The target is a putative 3-methyladenine DNA glycosylase from Verrucomicrobiota.

Target sequence: MSGEILKRNFFKQPVVKVAKGLLGTNICLNLKNGKVIRHTITETEAYDGEKDLACHASKGRTPRTEVMYSDGGLLYIYLCYGMHWMLNVVAEEKGSPSAVLLRGTSEINGPGRLTKKLGIKWHLNNRVANRKNGLWFETGTAIRSEIFSGPRIGVDYAGRYWATKPYRFWFSNPKSGA

Starting minibinder, 64 residues: NDEGLPPRERLRAAFRRFVERHPELIKADFGDDFDFEDIFAYMLENQEEAGSTDDTVYELERAL

Predicted structure:
Amino acid sequence: MSGEILKRNFFKQPVVKVAKGLLGTNICLNLKNGKVIRHTITETEAYDGEKDLACHASKGRTPRTEVMYSDGGLLYIYLCYGMHWMLNVVAEEKGSPSAVLLRGTSEINGPGRLTKKLGIKWHLNNRVANRKNGLWFETGTAIRSEIFSGPRIGVDYAGRYWATKPYRFWFSNPKSGA
Amino acid sequence: NDEGLPPRERLRAAFRRFVERHPELIKADFGDDFDFEDIFAYMLENQEEAGSTDDTVYELERAL
């Protein structure tokens, strides 16, 4: 079930392309026993840099957002509401603070539930998504169901223009009778 | 009127208002019989790792 590892050049693309391109790929993690767990990514959101009022970088470069200004392929992990770790991967080239939020996999819905289930916390922030660091992405099987787009969740504070951008992407993982 | 409170107490006050405003979000993740102080202790542990109390308070207040 393993595919080819997505390398940094994949993440140096425009953020919407990265967000869509991650659908159907696998998030991969090392376990202590040497096994690799793999989950198919089914939902992502794009955050389009300083102009995007829903993106953390709309407030500029801060200690929190510094990682976003790196070359694509770095993990950006932050604490939301004090309760949930949010996993993002930086997109585009150095100086362009765009990122893709992973919102769900075929078995785990919700970005906070995802990180909690997989044990993803602060220790991976500002690290390259690669096998050495224990969290990486691999190509998967082709998506055969309809791919949807729509508004991002929880971004009403960004105003009508940005809150309604179709920057959330997903597909339904087919199940018997679905 | 949280301005004179220590950071921990500002966080507690903000979280209490968030729970009062959005109890279903808390119940969805922690159950119907959640304990406020247990969740708050968990939040403090997370803040020690990497969080900023000010960022968390801002996010909680923005959601009210």

Nothing here is measured: structures and outcomes alike are computed predictions.

## Trial 1

Once F18L, L60F and R62K are in the binder, predicted affinity is far lower than for the parent, meaning the best design so far. In the parent, Phe18 and Leu60 lie against target Tyr81, Phe18 also meets target Met83, and Arg62 rests on target Tyr157. The variant cannot be placed reliably, so disturbed packing around Tyr81 is only a guess. The starting design stays the parent.

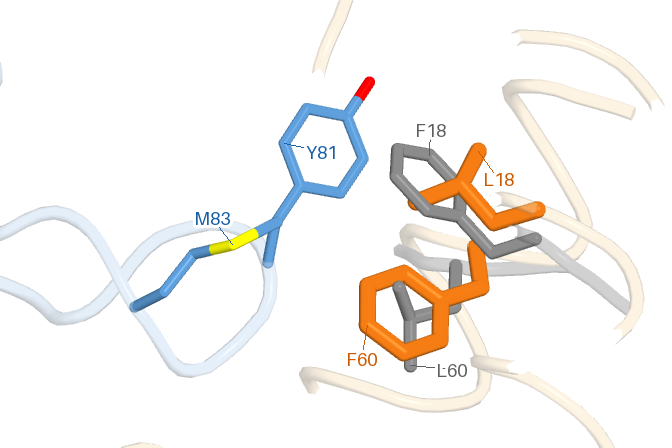
F18L and L60F near target Tyr81 and Met83, with old side chains gray, new ones orange and target residues blue. Here and below, any dashes link polar atoms that lie close in one sampled model; a bond that most other predictions lack is treated as absent in the text.

## Trial 2

The A50E, D55E, E59D variant, set against the parent, is a weaker predicted binder, with no dependable docking. The parent's Glu59 forms a salt bridge with target Arg64 and a hydrogen bond to the backbone of target Tyr81. Aspartate keeps the charge but is one carbon shorter, so it may fall short of these partners.

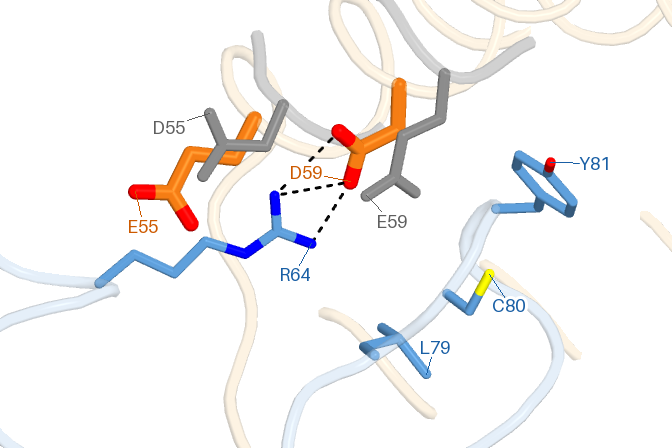
E59D and D55E near target Arg64 and Tyr81.

## Trial 3

Together, M43F, E49N, A50D and R62F probably impair binding severely, according to the prediction. Binder Met43, Ala50 and Arg62 originally touch the target at Gly82 and Met83, at Trp85, and at Tyr157, respectively. Several patches change at once and the resulting complex is uncertain, so no single swap takes the blame.

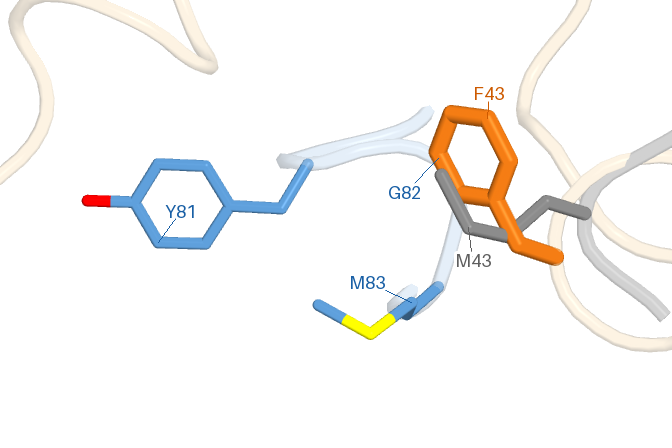
M43F near target Tyr81, Gly82 and Met83, with the variant laid onto the parent's pose.

## Trial 4

The set E49D, D55M, E59D and A63V is likely detrimental to predicted binding, relative to the parent. Binder Glu59 is shortened again, and a branched valine replaces the small Ala63 beside target Tyr81. Recurrence makes E59D a suspect, though there is no trustworthy structure in which to check it.

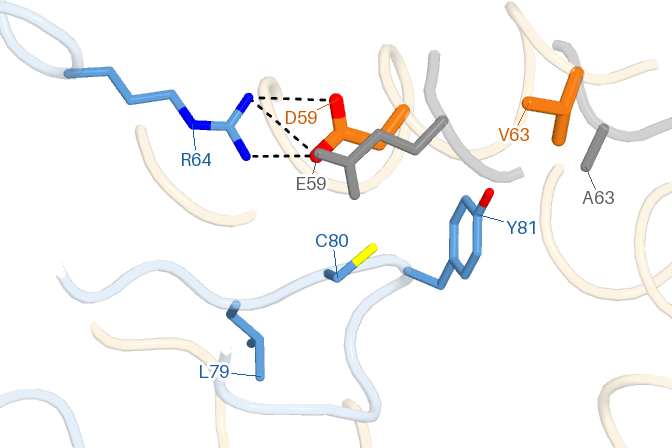
E59D and A63V near target Arg64 and Tyr81.

## Trial 5

The model says A50E alone leaves the interface about as strong as before. Binder Ala50 touches target Trp85; the longer glutamate keeps that contact and reaches target Trp122, to no evident benefit. The swap is not kept, but it suggests that the loss in trial 2 involves D55E or E59D.

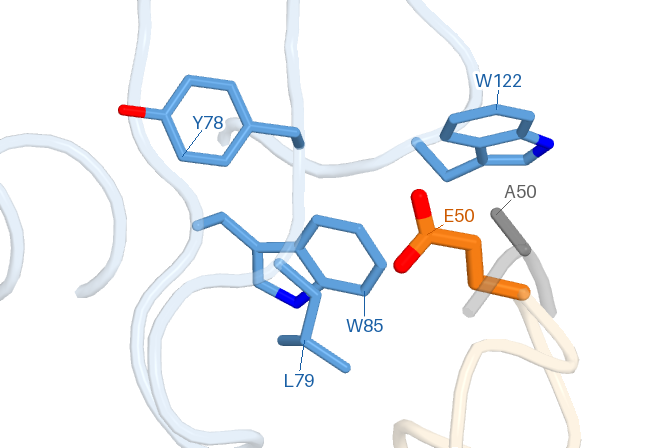
A50E near target Trp85 and Trp122.

## Trial 6

I'd call F18L, M43F and N46I a heavy loser for predicted binding. The parent's Asn46 sits against target Leu79 and Trp85 and hydrogen-bonds to the backbone of target Gly82. An isoleucine side chain cannot make that bond. However, the variant's placement is unresolved, and both other swaps also appear in earlier large losses.

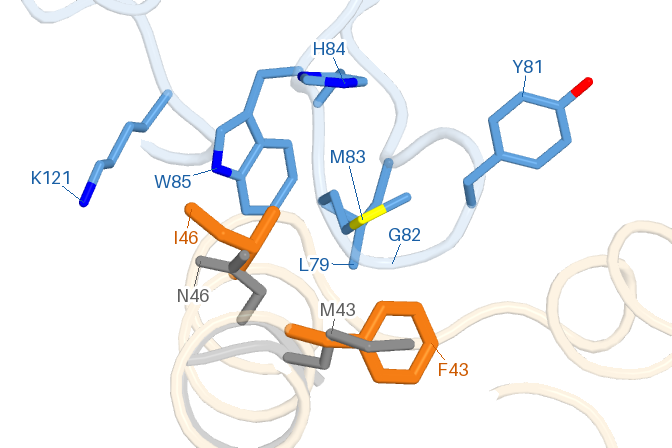
N46I and M43F near target Leu79, Gly82, Met83 and Trp85, with the variant laid onto the parent's pose.

## Trial 7

Once R62N is in the sequence, affinity is expected to be lower. Binder Arg62 lies against target Tyr157, and arginine's long chain and flat, charged tip suit an aromatic ring. The short, neutral asparagine plausibly loses that fit, although the prediction settles on no clear arrangement.

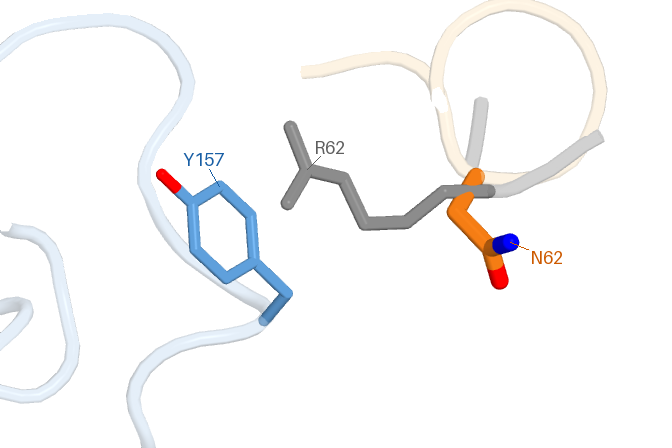
R62N near target Tyr157, with the variant laid onto the parent's pose.

## Trial 8

The N46V variant is a much weaker predicted binder than the parent. This isolates binder position 46. No reliable complex emerges, but valine, like isoleucine in trial 6, branches close to the backbone and lacks an amide. The site appears to need asparagine's hydrogen bonding, its shape, or both.

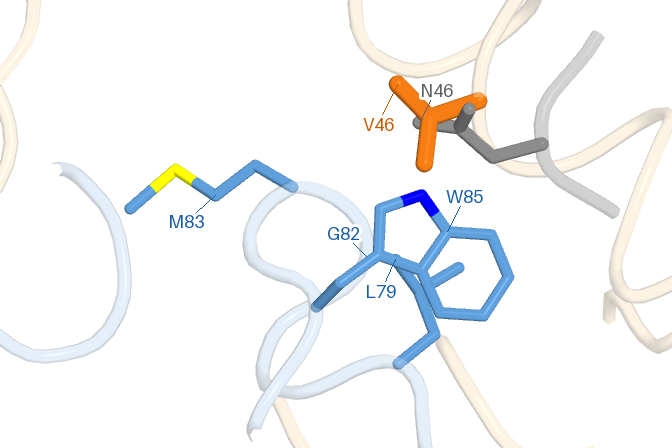
N46V near target Leu79, Gly82 and Trp85.

## Trial 9

I39D probably improves binding, and by a large computed margin. Binder Ile39 touches target Met83, whereas Asp39 forms a salt bridge with target Lys116. The binder's backbone also gains hydrogen bonds, from Ala28 to target Arg103 and from Asp29 to the backbone of target Gly112 and Arg113.

In exchange, binder Tyr42 leaves target Met83, binder Asn46 loses its bond to target Gly82, and binder Glu59 its bridge to target Arg64. One new charge seems to reseat the binder toward a basic patch. This variant becomes the parent.

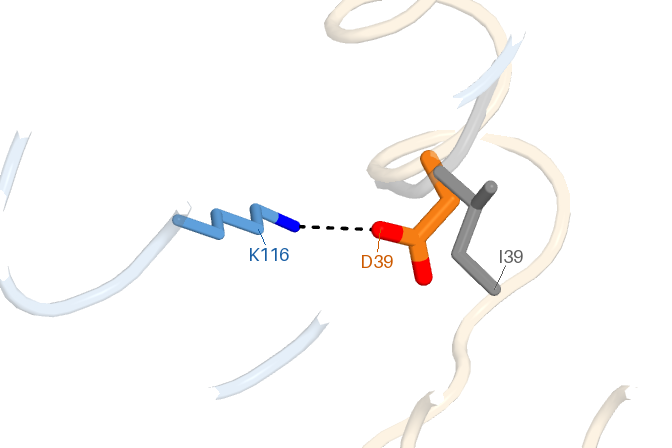
I39D near target Lys116, with the old binder laid onto the new pose.

## Trial 10

F30L, E45D, L60F and A63G together are likely neutral for predicted binding. Binder Leu30 keeps the phenylalanine's contacts with target His84 and Gly112, and its backbone bonds to target Arg113. Binder position 60 moves from target Met83 to Tyr81, while positions 45 and 63 let go of target Lys121 and Tyr81, respectively. Gains and losses may cancel, and the parent stays.

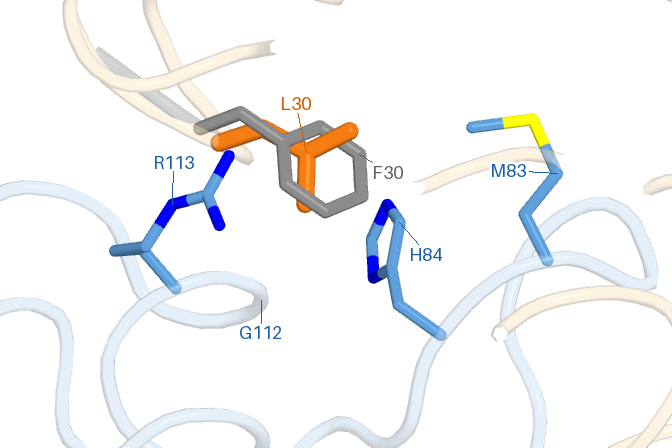
F30L near target His84, Gly112 and Arg113.

## Trial 11

The model says Q47M, D55E, T56S and E61Y strengthen the interface. Binder Glu61 has no lasting partner, but Tyr61 lies against target Tyr81 and hydrogen-bonds to its backbone. Binder Asp29 also gains a salt bridge with target Arg103. These gains may outweigh the hydrogen bond and packing that binder Gln47 and Thr56 had with target Gly82. No swap is isolated, and all four carry forward.

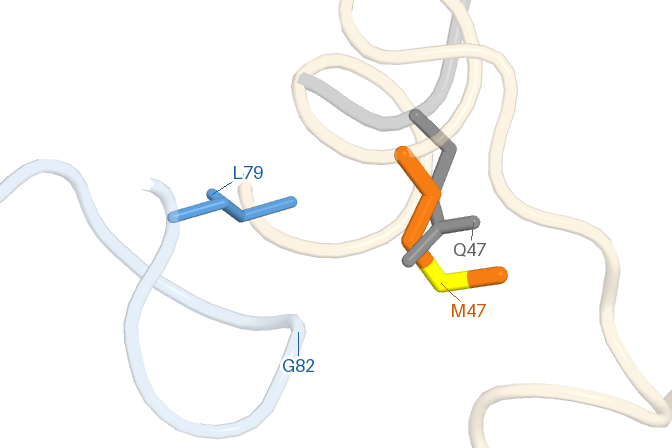
Q47M near target Leu79 and Gly82.

## Trial 12

I'd call L25E, D29W, E37D and M47P a loser by a wide predicted margin. The parent's Asp29 engages target His84, Arg103, Gly112 and Arg113, and a bulky, uncharged tryptophan is unlikely to preserve that network. Proline at 47 may also distort the binder's third helix. Without a credible docked structure, both explanations remain inferences.

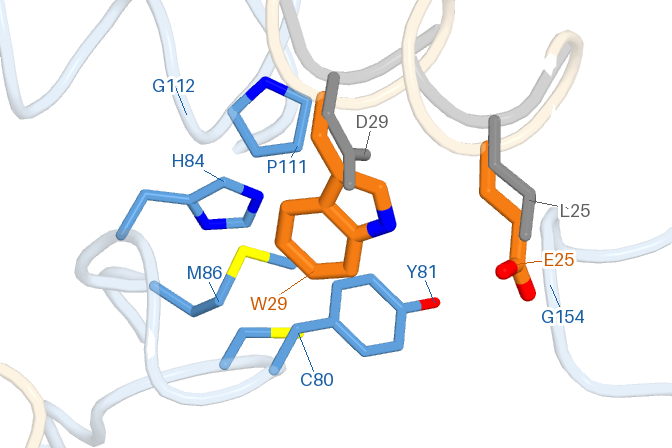
D29W and L25E near target Tyr81, His84 and Gly112, with the variant laid onto the parent's pose.

## Trial 13

Once D33N, D39L, E49R and L64Y are in place, computed affinity is lower. The binder loses the salt bridges from Asp33 to target Arg113 and Lys117, and from Asp39 to target Lys116. Its new Arg49 puts positive charge beside target Lys121, while Tyr64 keeps the leucine's contact with target Tyr81. A poorer charge match to this basic surface is the likeliest explanation.

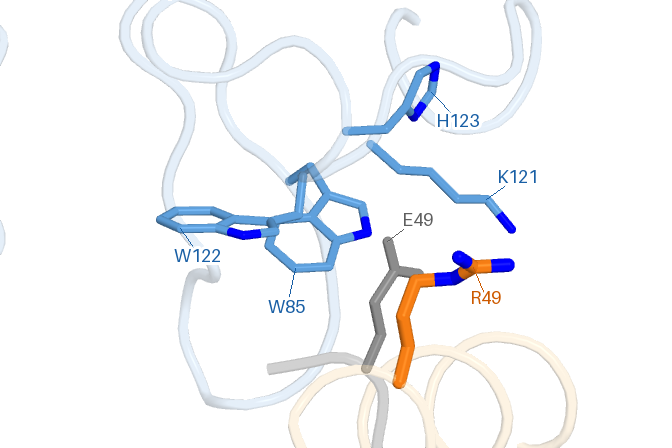
E49R near target Trp85, Lys121 and Trp122.

## Trial 14

The D38E, A50E, A63S variant, set against the parent, is a stronger predicted binder. Binder Glu38 retains the bridge to target Lys116, and Glu50 settles against target Leu79 and Trp85, which the alanine only grazes. Binder position 63 has no stable contact either way. A50E was neutral in trial 5, so any benefit may depend on the reseated binder or the accompanying swaps. All three carry forward.

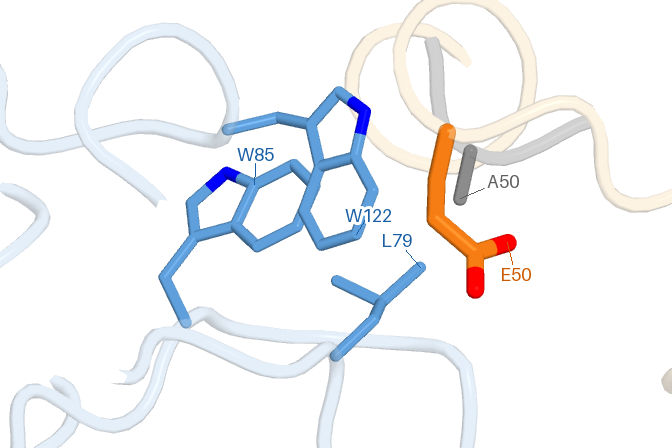
A50E near target Leu79, Trp85 and Trp122.

## Trial 15

F34Y, E38L and E49A probably impair binding, as modelled. Binder Leu38 cannot pair with target Lys116. Binder Ala49 gives up most of the glutamate's contact with target Trp85, Lys121 and Trp122, including a hydrogen bond to the Trp122 backbone. The lost acids may matter, but so may binder Tyr34, which presses closer to target Met83 than the phenylalanine does.

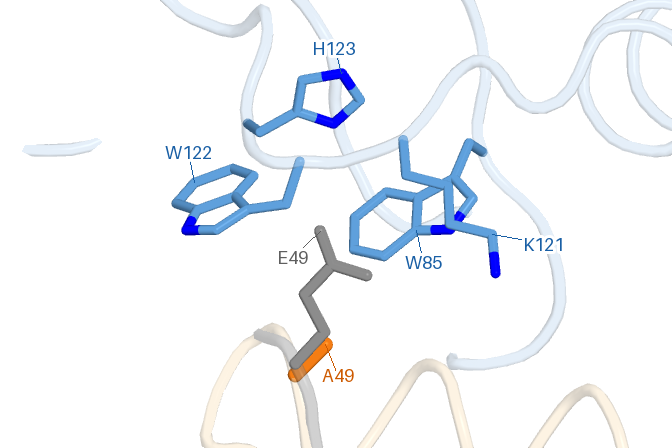
E49A near target Trp85, Lys121 and Trp122.

## Trial 16

The set M43I, E50I, Y61M and L64M is likely very detrimental to predicted binding. Binder Ile43 still meets target Met83, and Ile50 adds target Trp122 to its neighbors. Binder Met61 loses the tyrosine's hold on target Tyr81, though Met64 now leans on that ring, and binder Phe30 leaves target Met83. Much packing survives, so the contacts do not fully explain so large a drop.

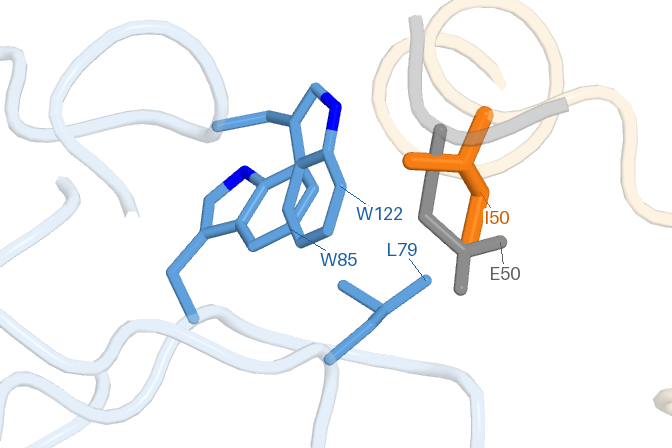
E50I near target Leu79, Trp85 and Trp122.

## Trial 17

The model says F30M, M43W, E49A and Y61L leave interface strength about the same, so the parent stays. Binder Trp43 maintains contact with target Met83, while positions 30, 49 and 61 all loosen. New packing by binder Phe15, Phe18 and Leu25 along target Tyr81 to Met83 may compensate. Notice that binder Glu49 and the Glu38 salt bridge are both missing, as in trial 15, so their loss need not be decisive.

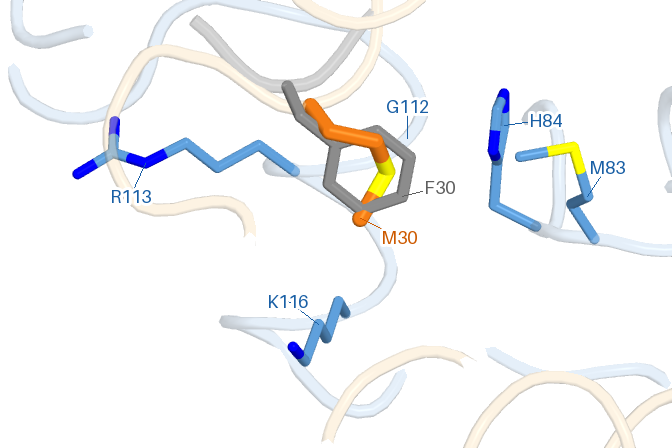
F30M near target Met83, His84, Gly112 and Arg113.

## Trial 18

I'd call F34W, V57T and L60W a loser for predicted binding. Binder Trp60 still touches target Tyr81, but binder Tyr61 no longer packs there, perhaps displaced by the larger ring. Binder Thr57 loses the valine's contact with target Gly82. Binder Trp34 gains contact with target Met83, so enlarging position 34 again accompanies a loss, though never as a lone swap.

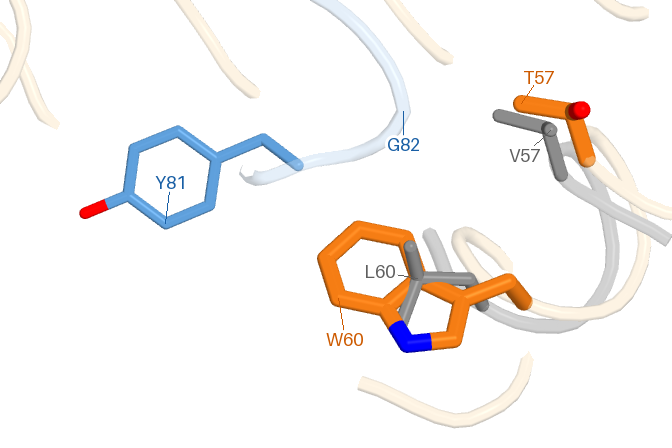
L60W and V57T near target Tyr81 and Gly82.

## What the target wants

The best design is the trial 14 variant, predicted to bind far better than the start. It carries D38E, I39D, Q47M, A50E, D55E, T56S, E61Y and A63S, and its interface is modelled with confidence.

Final sequence: NDEGLPPRERLRAAFRRFVERHPELIKADFGDDFDFEEDFAYMLENMEEEGSTDESVYELYRSL

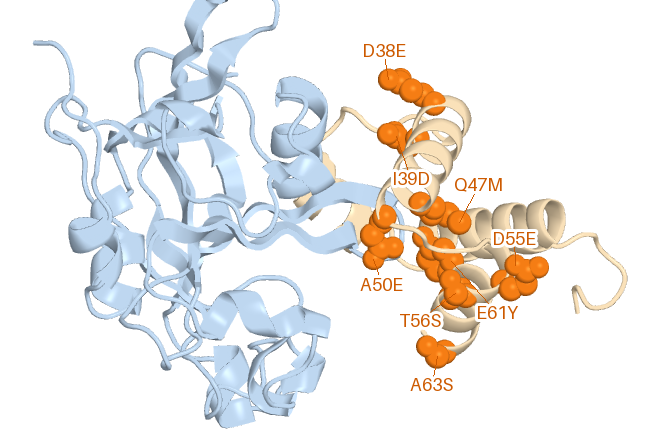
The final complex, with the target pale blue, the binder pale orange and side chains that differ from the start as orange spheres.

The predictions favor acidic side chains facing the target's basic residues. Binder Asp39, paired with target Lys116, is the best-supported case. Binder Glu38 shares that lysine, Asp33 meets target Arg113 and Lys117, and Glu45 meets target Lys121.

They also favor hydrophobic and aromatic cover for target Tyr81 to Met83, supplied by binder Phe15, Phe18, Phe30, Met43, Val57, Leu60 and Tyr61, with some room for substitution. Small hydrogen-bonding side chains suit binder positions 29 and 46: aspartate beside target His84, and asparagine beside target Trp85. The binder's longer Glu49 and Glu50 lie along that same tryptophan.

The predictions argue against branched hydrophobic residues at binder position 46 and, in the starting pose, asparagine at 62. On the weaker evidence of combined swaps, they also disfavor stripping away the binder's acids, placing positive charge at 49, enlarging 29 or 34, and putting proline in the third helix.